# Side-chain swaps in a minibinder against a WXG100 family protein

The target is the WXG100 family type VII secretion target from Mycobacteriaceae.

Target sequence: MGDDHVKVVLESLDQAIAQLASFDSEIEQQLAELQNRLAELHTRWEGDAAAAHAHAQAEWAEGARMLSEGIKGMHRASVEAHSSFRSAIIANRARFS

Starting binder: MVEKIKKTLIDIVNFFISKAEKLIEKTEKDYGKLGDETIIEILKTLKSQLKKGKEILEKIKNI

Predicted complex (target, then binder):
């Protein structure tokens, strides 16, 4: 009875983690495309124009790094959630064998 | 353990959405006036995906 409720909740979490993984993959694709496009634009702006955009480049790089770290955190949480779930199943099986 | 996993997922999704919204805002501020169609479409897609992320967050809260 208690194991069945935990199993249902963990299955719901697994579904959410799968949705987060798909979401993460789509965001990573868009970030890569954005980074490529901005790099292309900055390559075409040289000399004094490049100096005028240095602040915008630094802000972009900081924003992109923060987003990438957030995405890495989501991936780690997904891996940890799966590991904790599997460890709980193994521990329960060992108790009842 | 289940409550800890739920709280961790909520915190991470909130953190991510906050950072993504700041990135979109900054990109629009710094590059929005260029009128670049590629950047405009990427930002549209990112905004749509953030809406999906917020929906996932609400589902997690109700588990």
């Amino acid at each position: 009875m208690g194991d069945d409720h935990v199993k249902v909740v963990l299955e719901s979490l697994d579904q959410a983690i799968a949705q987060l993984a798909s979401f993460d993959s789509e965001i990573e694709q868009q970030l890569a495309e954005l980074q490529n496009r901005l790099a292309e634009l900055h390559t075409r702006w040289e000399g004094d124009a490049a100096a005028a955009h240095a602040h915008a480049q630094a802000e972009w790089a900081e924003g992109a790094r923060m987003l990438s770290e957030g995405i890495k955190g989501m991936h780690r949480a997904s891996v940890e959630a799966h590991s904790s779930f599997r460890s709980a199943i193994i521990a329960n099986r060992a108790r009842f064998s | 353990m289940v409550e800890k996993i739920k709280k961790t997922l909520i915190d991470i999704v909130n953190f991510f959405i906050s950072k993504a919204e700041k990135l979109i805002e900054k990109t629009e501020k710094d590059y929005g006036k260029l009128g670049d169609e590629t950047i405009i479409e990427i930002l549209k897609t990112l905004k749509s995906q953030l809406k999906k992320g917020k929906e996932i967050l609400e589902k997690i809260k109700n588990i």

All structures and binding outcomes here are computed, and none has been measured.

## p.Ala20Phe/p.Asp36Glu

The p.Ala20Phe/p.Asp36Glu variant is predicted to bind about as well as the starting design, which remains the reference. In the binder's first helix, Ala20 only grazes target Leu67, whereas Phe reaches target Ile27 and Trp60. Binder loop position 36 loses its salt bridge to target Arg37, and the pose shifts.

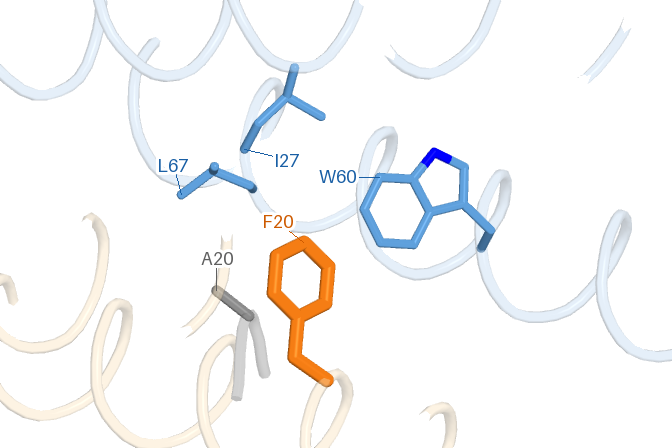
p.Ala20Phe, with the old side chain gray, the new one orange, and target Ile27, Trp60 and Leu67 blue. Throughout, dashed lines are the polar contacts of just the one model drawn; the text follows the consensus of the predictions, so the two can differ.

## p.Glu41Arg

p.Glu41Arg in the binder: predicted to bind better than the reference. The glutamate, in the second helix, has no steady partner, while arginine forms a salt bridge with target Glu33. Replacing a negative charge with a positive one near that acid plausibly explains the gain. This becomes the reference.

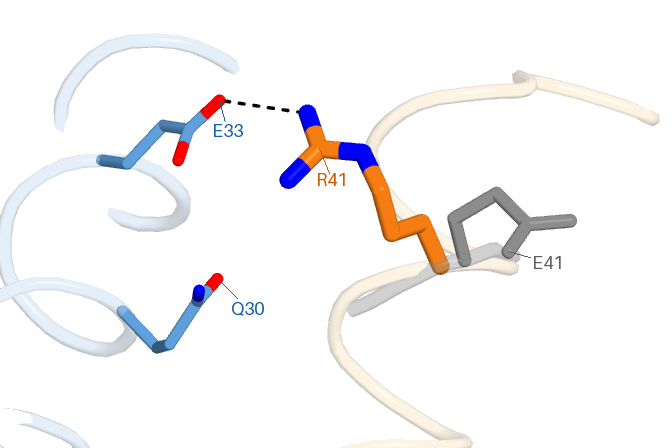
p.Glu41Arg beside target Gln30 and Glu33.

## p.Asp36Gln/p.Ile56Asn

p.Asp36Gln/p.Ile56Asn is worth a look, because it impairs predicted binding. Binder Ile56 rests against target Gln19, Leu20 and Phe23, but Asn merely brushes Gln19. Binder Gln36 touches target Leu41, and the salt bridges to target Arg37 and Glu33 disappear. Lost hydrophobic packing may matter, though neither swap is isolated.

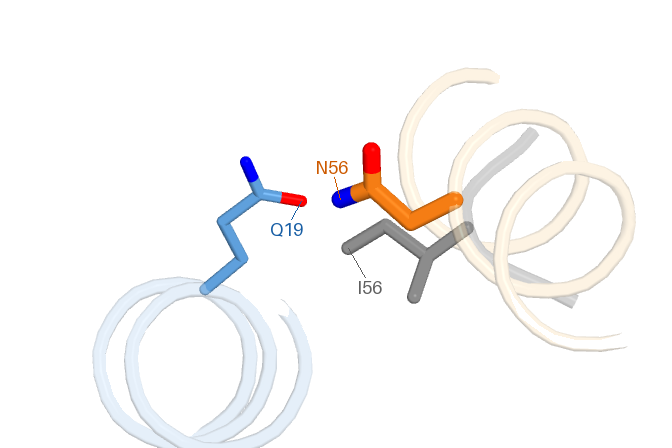
p.Ile56Asn near target Gln19, with the old binder overlaid on the new pose.

## p.Asp36Ser/p.Ile39Leu

The p.Asp36Ser/p.Ile39Leu variant is modelled as binding about equally well, so the reference stands. Binder Ser36 hydrogen-bonds to target Arg37 in place of the salt bridge, and Leu39 keeps target Leu38 but loses Leu34. Binder Arg41 also loses its bridge, suggesting that neither ion pair is indispensable.

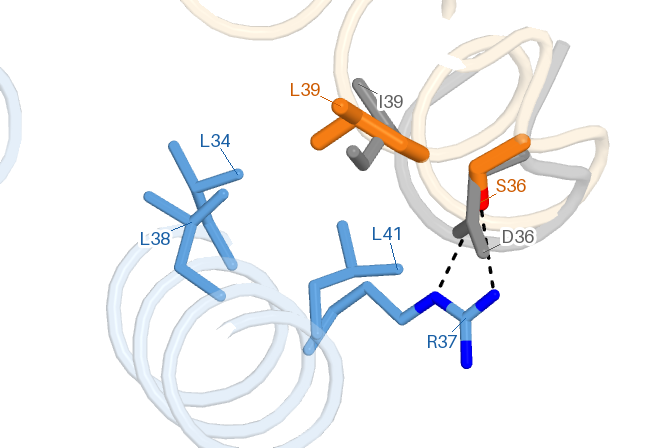
p.Asp36Ser/p.Ile39Leu with target Leu34, Arg37, Leu38 and Leu41.

## p.Lys59Glu

p.Lys59Glu in the binder: expected to be on par with the reference, and not kept. Near the end of the second helix, a glancing contact with target Gln19 becomes a hydrogen bond. Binder Tyr31 meanwhile loses one to target His42, perhaps offsetting it.

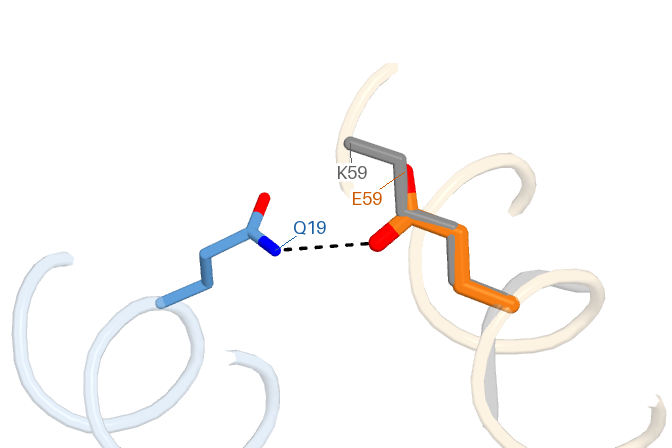
p.Lys59Glu next to target Gln19.

## p.Phe16Leu/p.Leu23Arg

p.Phe16Leu/p.Leu23Arg deserves a look, because it hardly moves predicted binding. Binder Phe16 contacts target Phe23, Ile27, Leu67, Ile71 and Met74, of which Leu retains only Leu67. Binder position 23 leaves the patch around target Trp60 for target Leu34. New packing by binder Thr27 and Leu46 may compensate. Neither swap is kept.

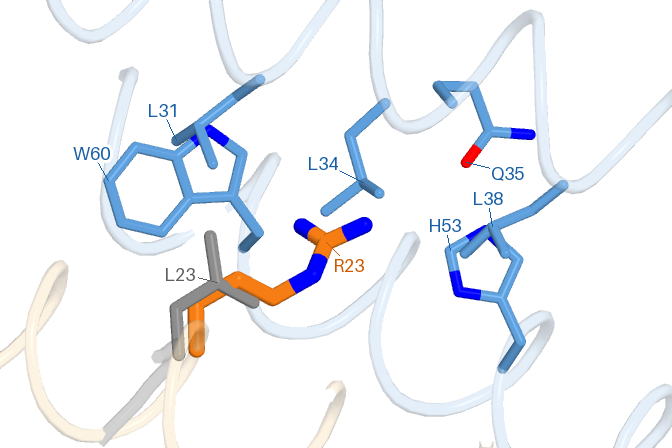
p.Leu23Arg among target residues including Leu34 and Trp60, with the old binder overlaid on the new pose.

## p.Val13Gln

The p.Val13Gln variant is predicted to bind about as well as the reference, which stays. In the first helix, Val touches target Leu20, and Gln adds target Phe23 and Met74. The cost of putting a polar amide among these greasy side chains may cancel the extra reach.

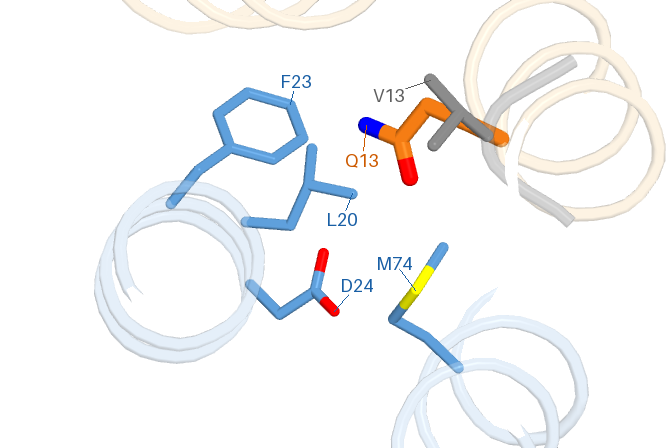
p.Val13Gln with target Leu20, Phe23, Asp24 and Met74.

## p.Tyr31Asn

p.Tyr31Asn in the binder: computed to be level with the reference, and not adopted. Tyr packs against target Leu38 and His42, and hydrogen-bonds to His42 and the Gln57 backbone. Asn has no lasting contact. Binder Asp36 picks up target Leu41, but the contacts don't really explain the tolerance.

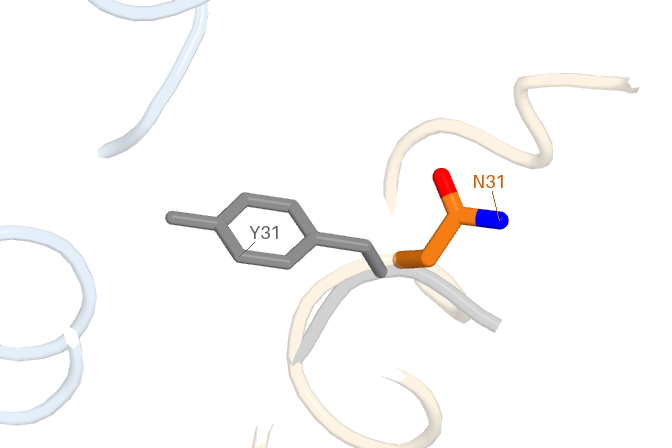
p.Tyr31Asn, with the old binder overlaid on the new pose and no target residue close enough to draw.

## p.Lys59Leu

p.Lys59Leu is worth a look, because it leaves modelled binding about the same. Leu settles against target Ala16 while binder Ile60 lets go of it, which looks like one neighbor taking over another's job. The reference is unchanged.

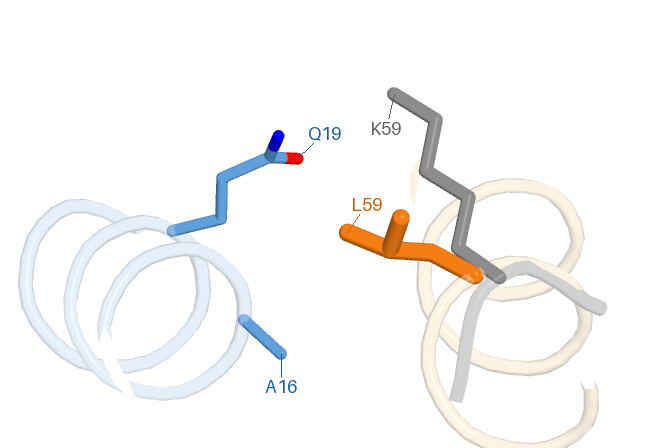
p.Lys59Leu near target Ala16 and Gln19.

## p.Tyr31Val/p.Ile42Asp

The p.Tyr31Val/p.Ile42Asp variant is expected to bind about as well, and is not carried forward. Binder Val31 touches target Trp45 but lacks tyrosine's hydrogen bonds. Binder position 42 trades packing against target Gln30, Glu33 and Leu34 for a salt bridge to Arg37, while binder Asp36 and Arg41 lose theirs.

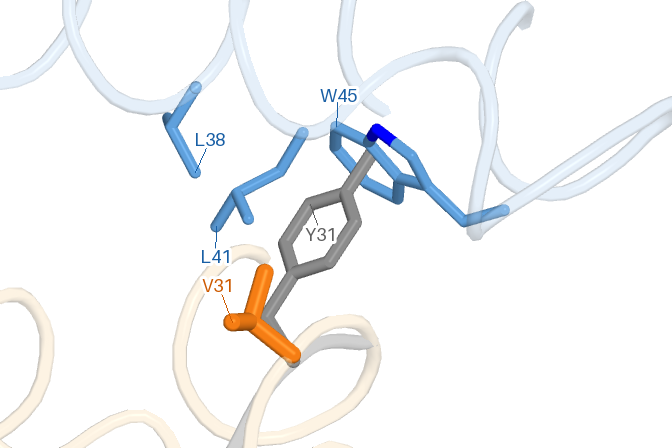
p.Tyr31Val with target Leu38, Leu41 and Trp45, the old binder overlaid on the new pose.

## p.Gly53Trp

p.Gly53Trp in the binder: predicted to bind more poorly than the reference. This second-helix glycine scarcely meets target Phe23, while Trp contacts target Phe23, Ile27 and Met74. Binder Phe16 already serves that patch and now loses target Phe23, so the two bulky binder rings may compete for space.

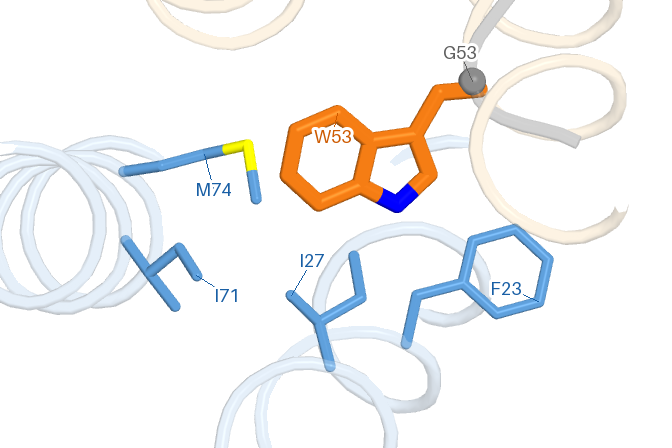
p.Gly53Trp with target Phe23, Ile27, Ile71 and Met74.

## p.Lys19Gln

p.Lys19Gln merits a look, because it makes little difference to computed binding. The first-helix lysine lies against target Met66 and Leu67, which the shorter Gln only skims. Either that packing matters little, or a new contact between binder Thr27 and target Leu34 compensates. Lys stays.

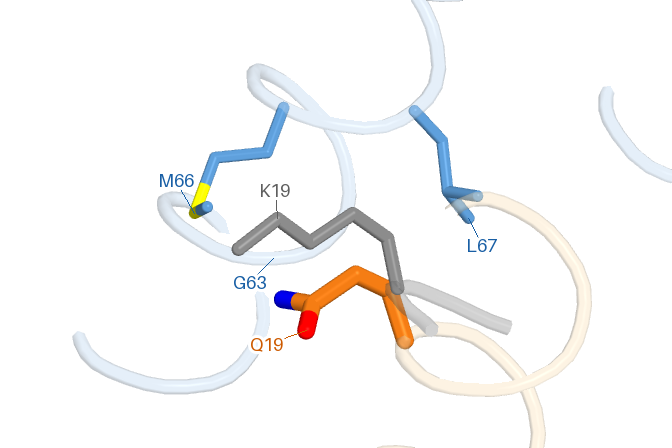
p.Lys19Gln beside target Gly63, Met66 and Leu67.

## p.Leu34Ile

The p.Leu34Ile variant is predicted to bind much like the reference, and is set aside. At the end of the first helix, a faint contact with target Leu41 gives way to packing against target Trp45, apparently too little to matter.

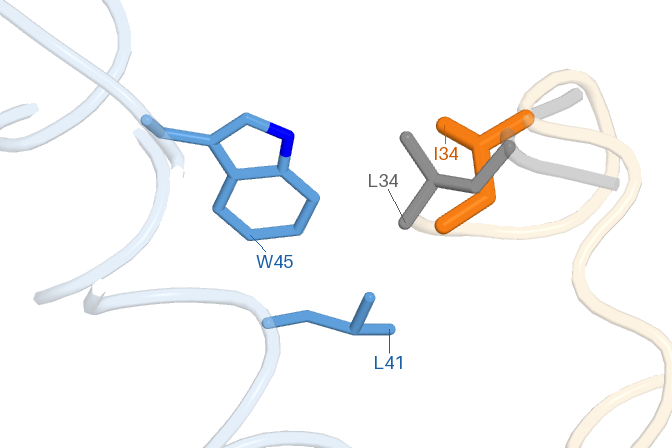
p.Leu34Ile near target Leu41 and Trp45.

## p.Val13Ile

p.Val13Ile in the binder: modelled as a better binder than the reference. Ile keeps target Leu20 and adds Met74. Gln also reaches that methionine without benefit, so the gain probably depends on reaching it with a hydrophobic group. Binder Val2 also moves from target Val9 to Phe85. The new reference carries Ile13 and Arg41.

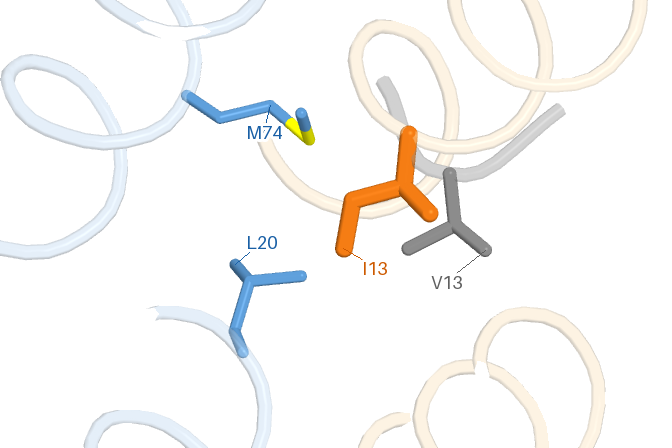
p.Val13Ile with target Leu20 and Met74.

## p.Lys26Phe/p.Thr45Asn

p.Lys26Phe/p.Thr45Asn is worth a look, because it weakens predicted binding. Phe, in the first helix, still touches target Glu59 but cannot replace lysine's salt bridge to it. Binder position 45 contacts target Gln30 either way. The lost charge is a suspect, although this pair cannot separate the swaps.

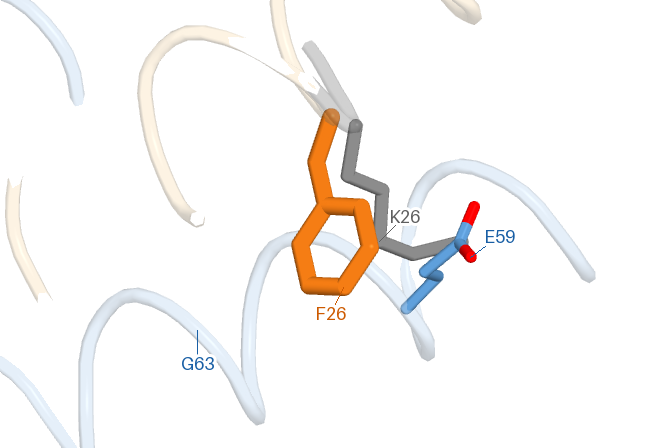
p.Lys26Phe beside target Glu59 and Gly63.

## p.Ile5Ser/p.Gln49Glu

The p.Ile5Ser/p.Gln49Glu variant is predicted to bind better, and becomes the reference. Early in the first helix, Ser keeps target Ala81 and turns packing against target Ser84 into a hydrogen bond. In the second helix, Glu49 retains target Glu26 and Ile27 and adds Phe23. These gains may outweigh the like charge close to target Glu26, but neither swap can be credited alone.

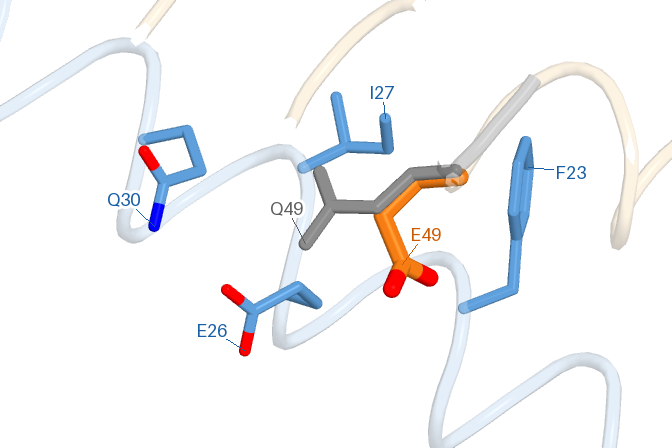
p.Gln49Glu with target Phe23, Glu26, Ile27 and Gln30.

## p.Lys26Phe

p.Lys26Phe alone in the binder: expected to bind worse than the reference. The salt bridge to target Glu59 goes, and Phe sits against target Ala52 and Ala56. The pose shifts, with binder Val2 leaving target Ser84 and Phe85. Lysine's ion pair may help hold the helix in register.

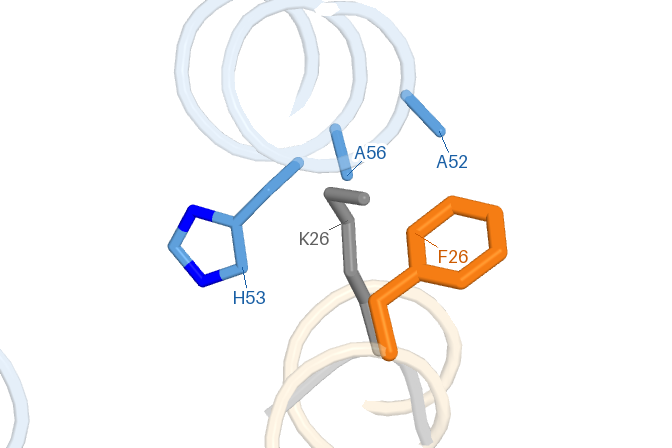
p.Lys26Phe near target Ala52, His53 and Ala56, with the old binder overlaid on the new pose.

## p.Ala20Thr

p.Ala20Thr deserves a look, because it impairs modelled binding. Ala rests on target Leu67, whereas Thr contacts target Ile27 and hydrogen-bonds to Trp60. The binder repositions, and its Val2 and Ser5 lose contacts around target Ser84. The earlier Phe variant also shifts, though without a penalty, suggesting that larger residues here require a different pose.

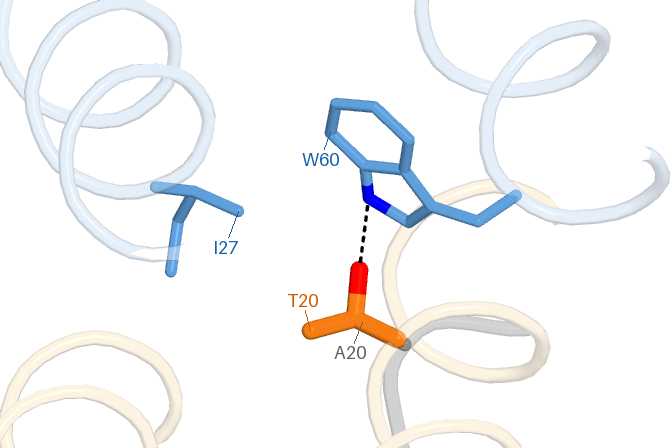
p.Ala20Thr with target Ile27 and Trp60, the old binder overlaid on the new pose.

## What this target wants from a binder

The best design is p.Ile5Ser/p.Val13Ile/p.Glu41Arg/p.Gln49Glu. It is predicted to bind far better than the start, with a confidently modelled interface.

Final binder: MVEKSKKTLIDIINFFISKAEKLIEKTEKDYGKLGDETIIRILKTLKSELKKGKEILEKIKNI

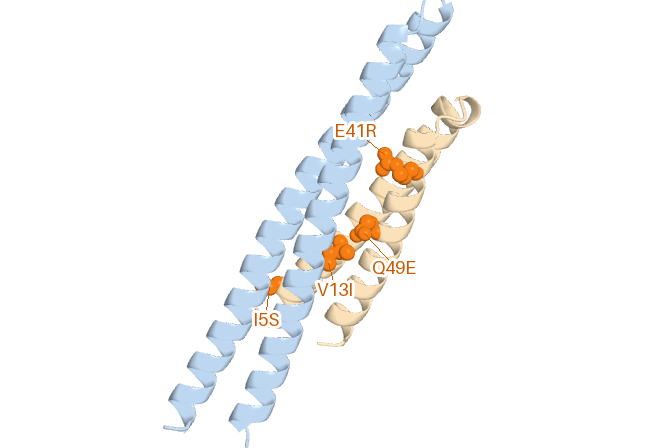
The final complex, with the target pale blue, the binder pale orange and the changed side chains as orange spheres.

The predictions favor two helices with a hydrophobic face. Binder Leu9, Ile12, Ile13, Phe16 and Leu23 cover a surface that includes target Leu20, Phe23, Trp60, Leu67 and Met74, with binder Ile42, Leu46 and Ile56 alongside. At binder position 13, Ile does better than Val or Gln.

Around that face, they favor positive binder residues at 26 and 41, opposite target Glu59 and Glu33, and binder Ser5 and Glu49 as a pair. Binder positions 19, 31, 34 and 59 tolerate the swaps tried.

They also favor keeping binder Ala20 and Gly53 small, avoiding Phe at 26 and, less certainly, keeping 56 hydrophobic. Extra contacts alone are a poor guide, especially when they displace existing ones.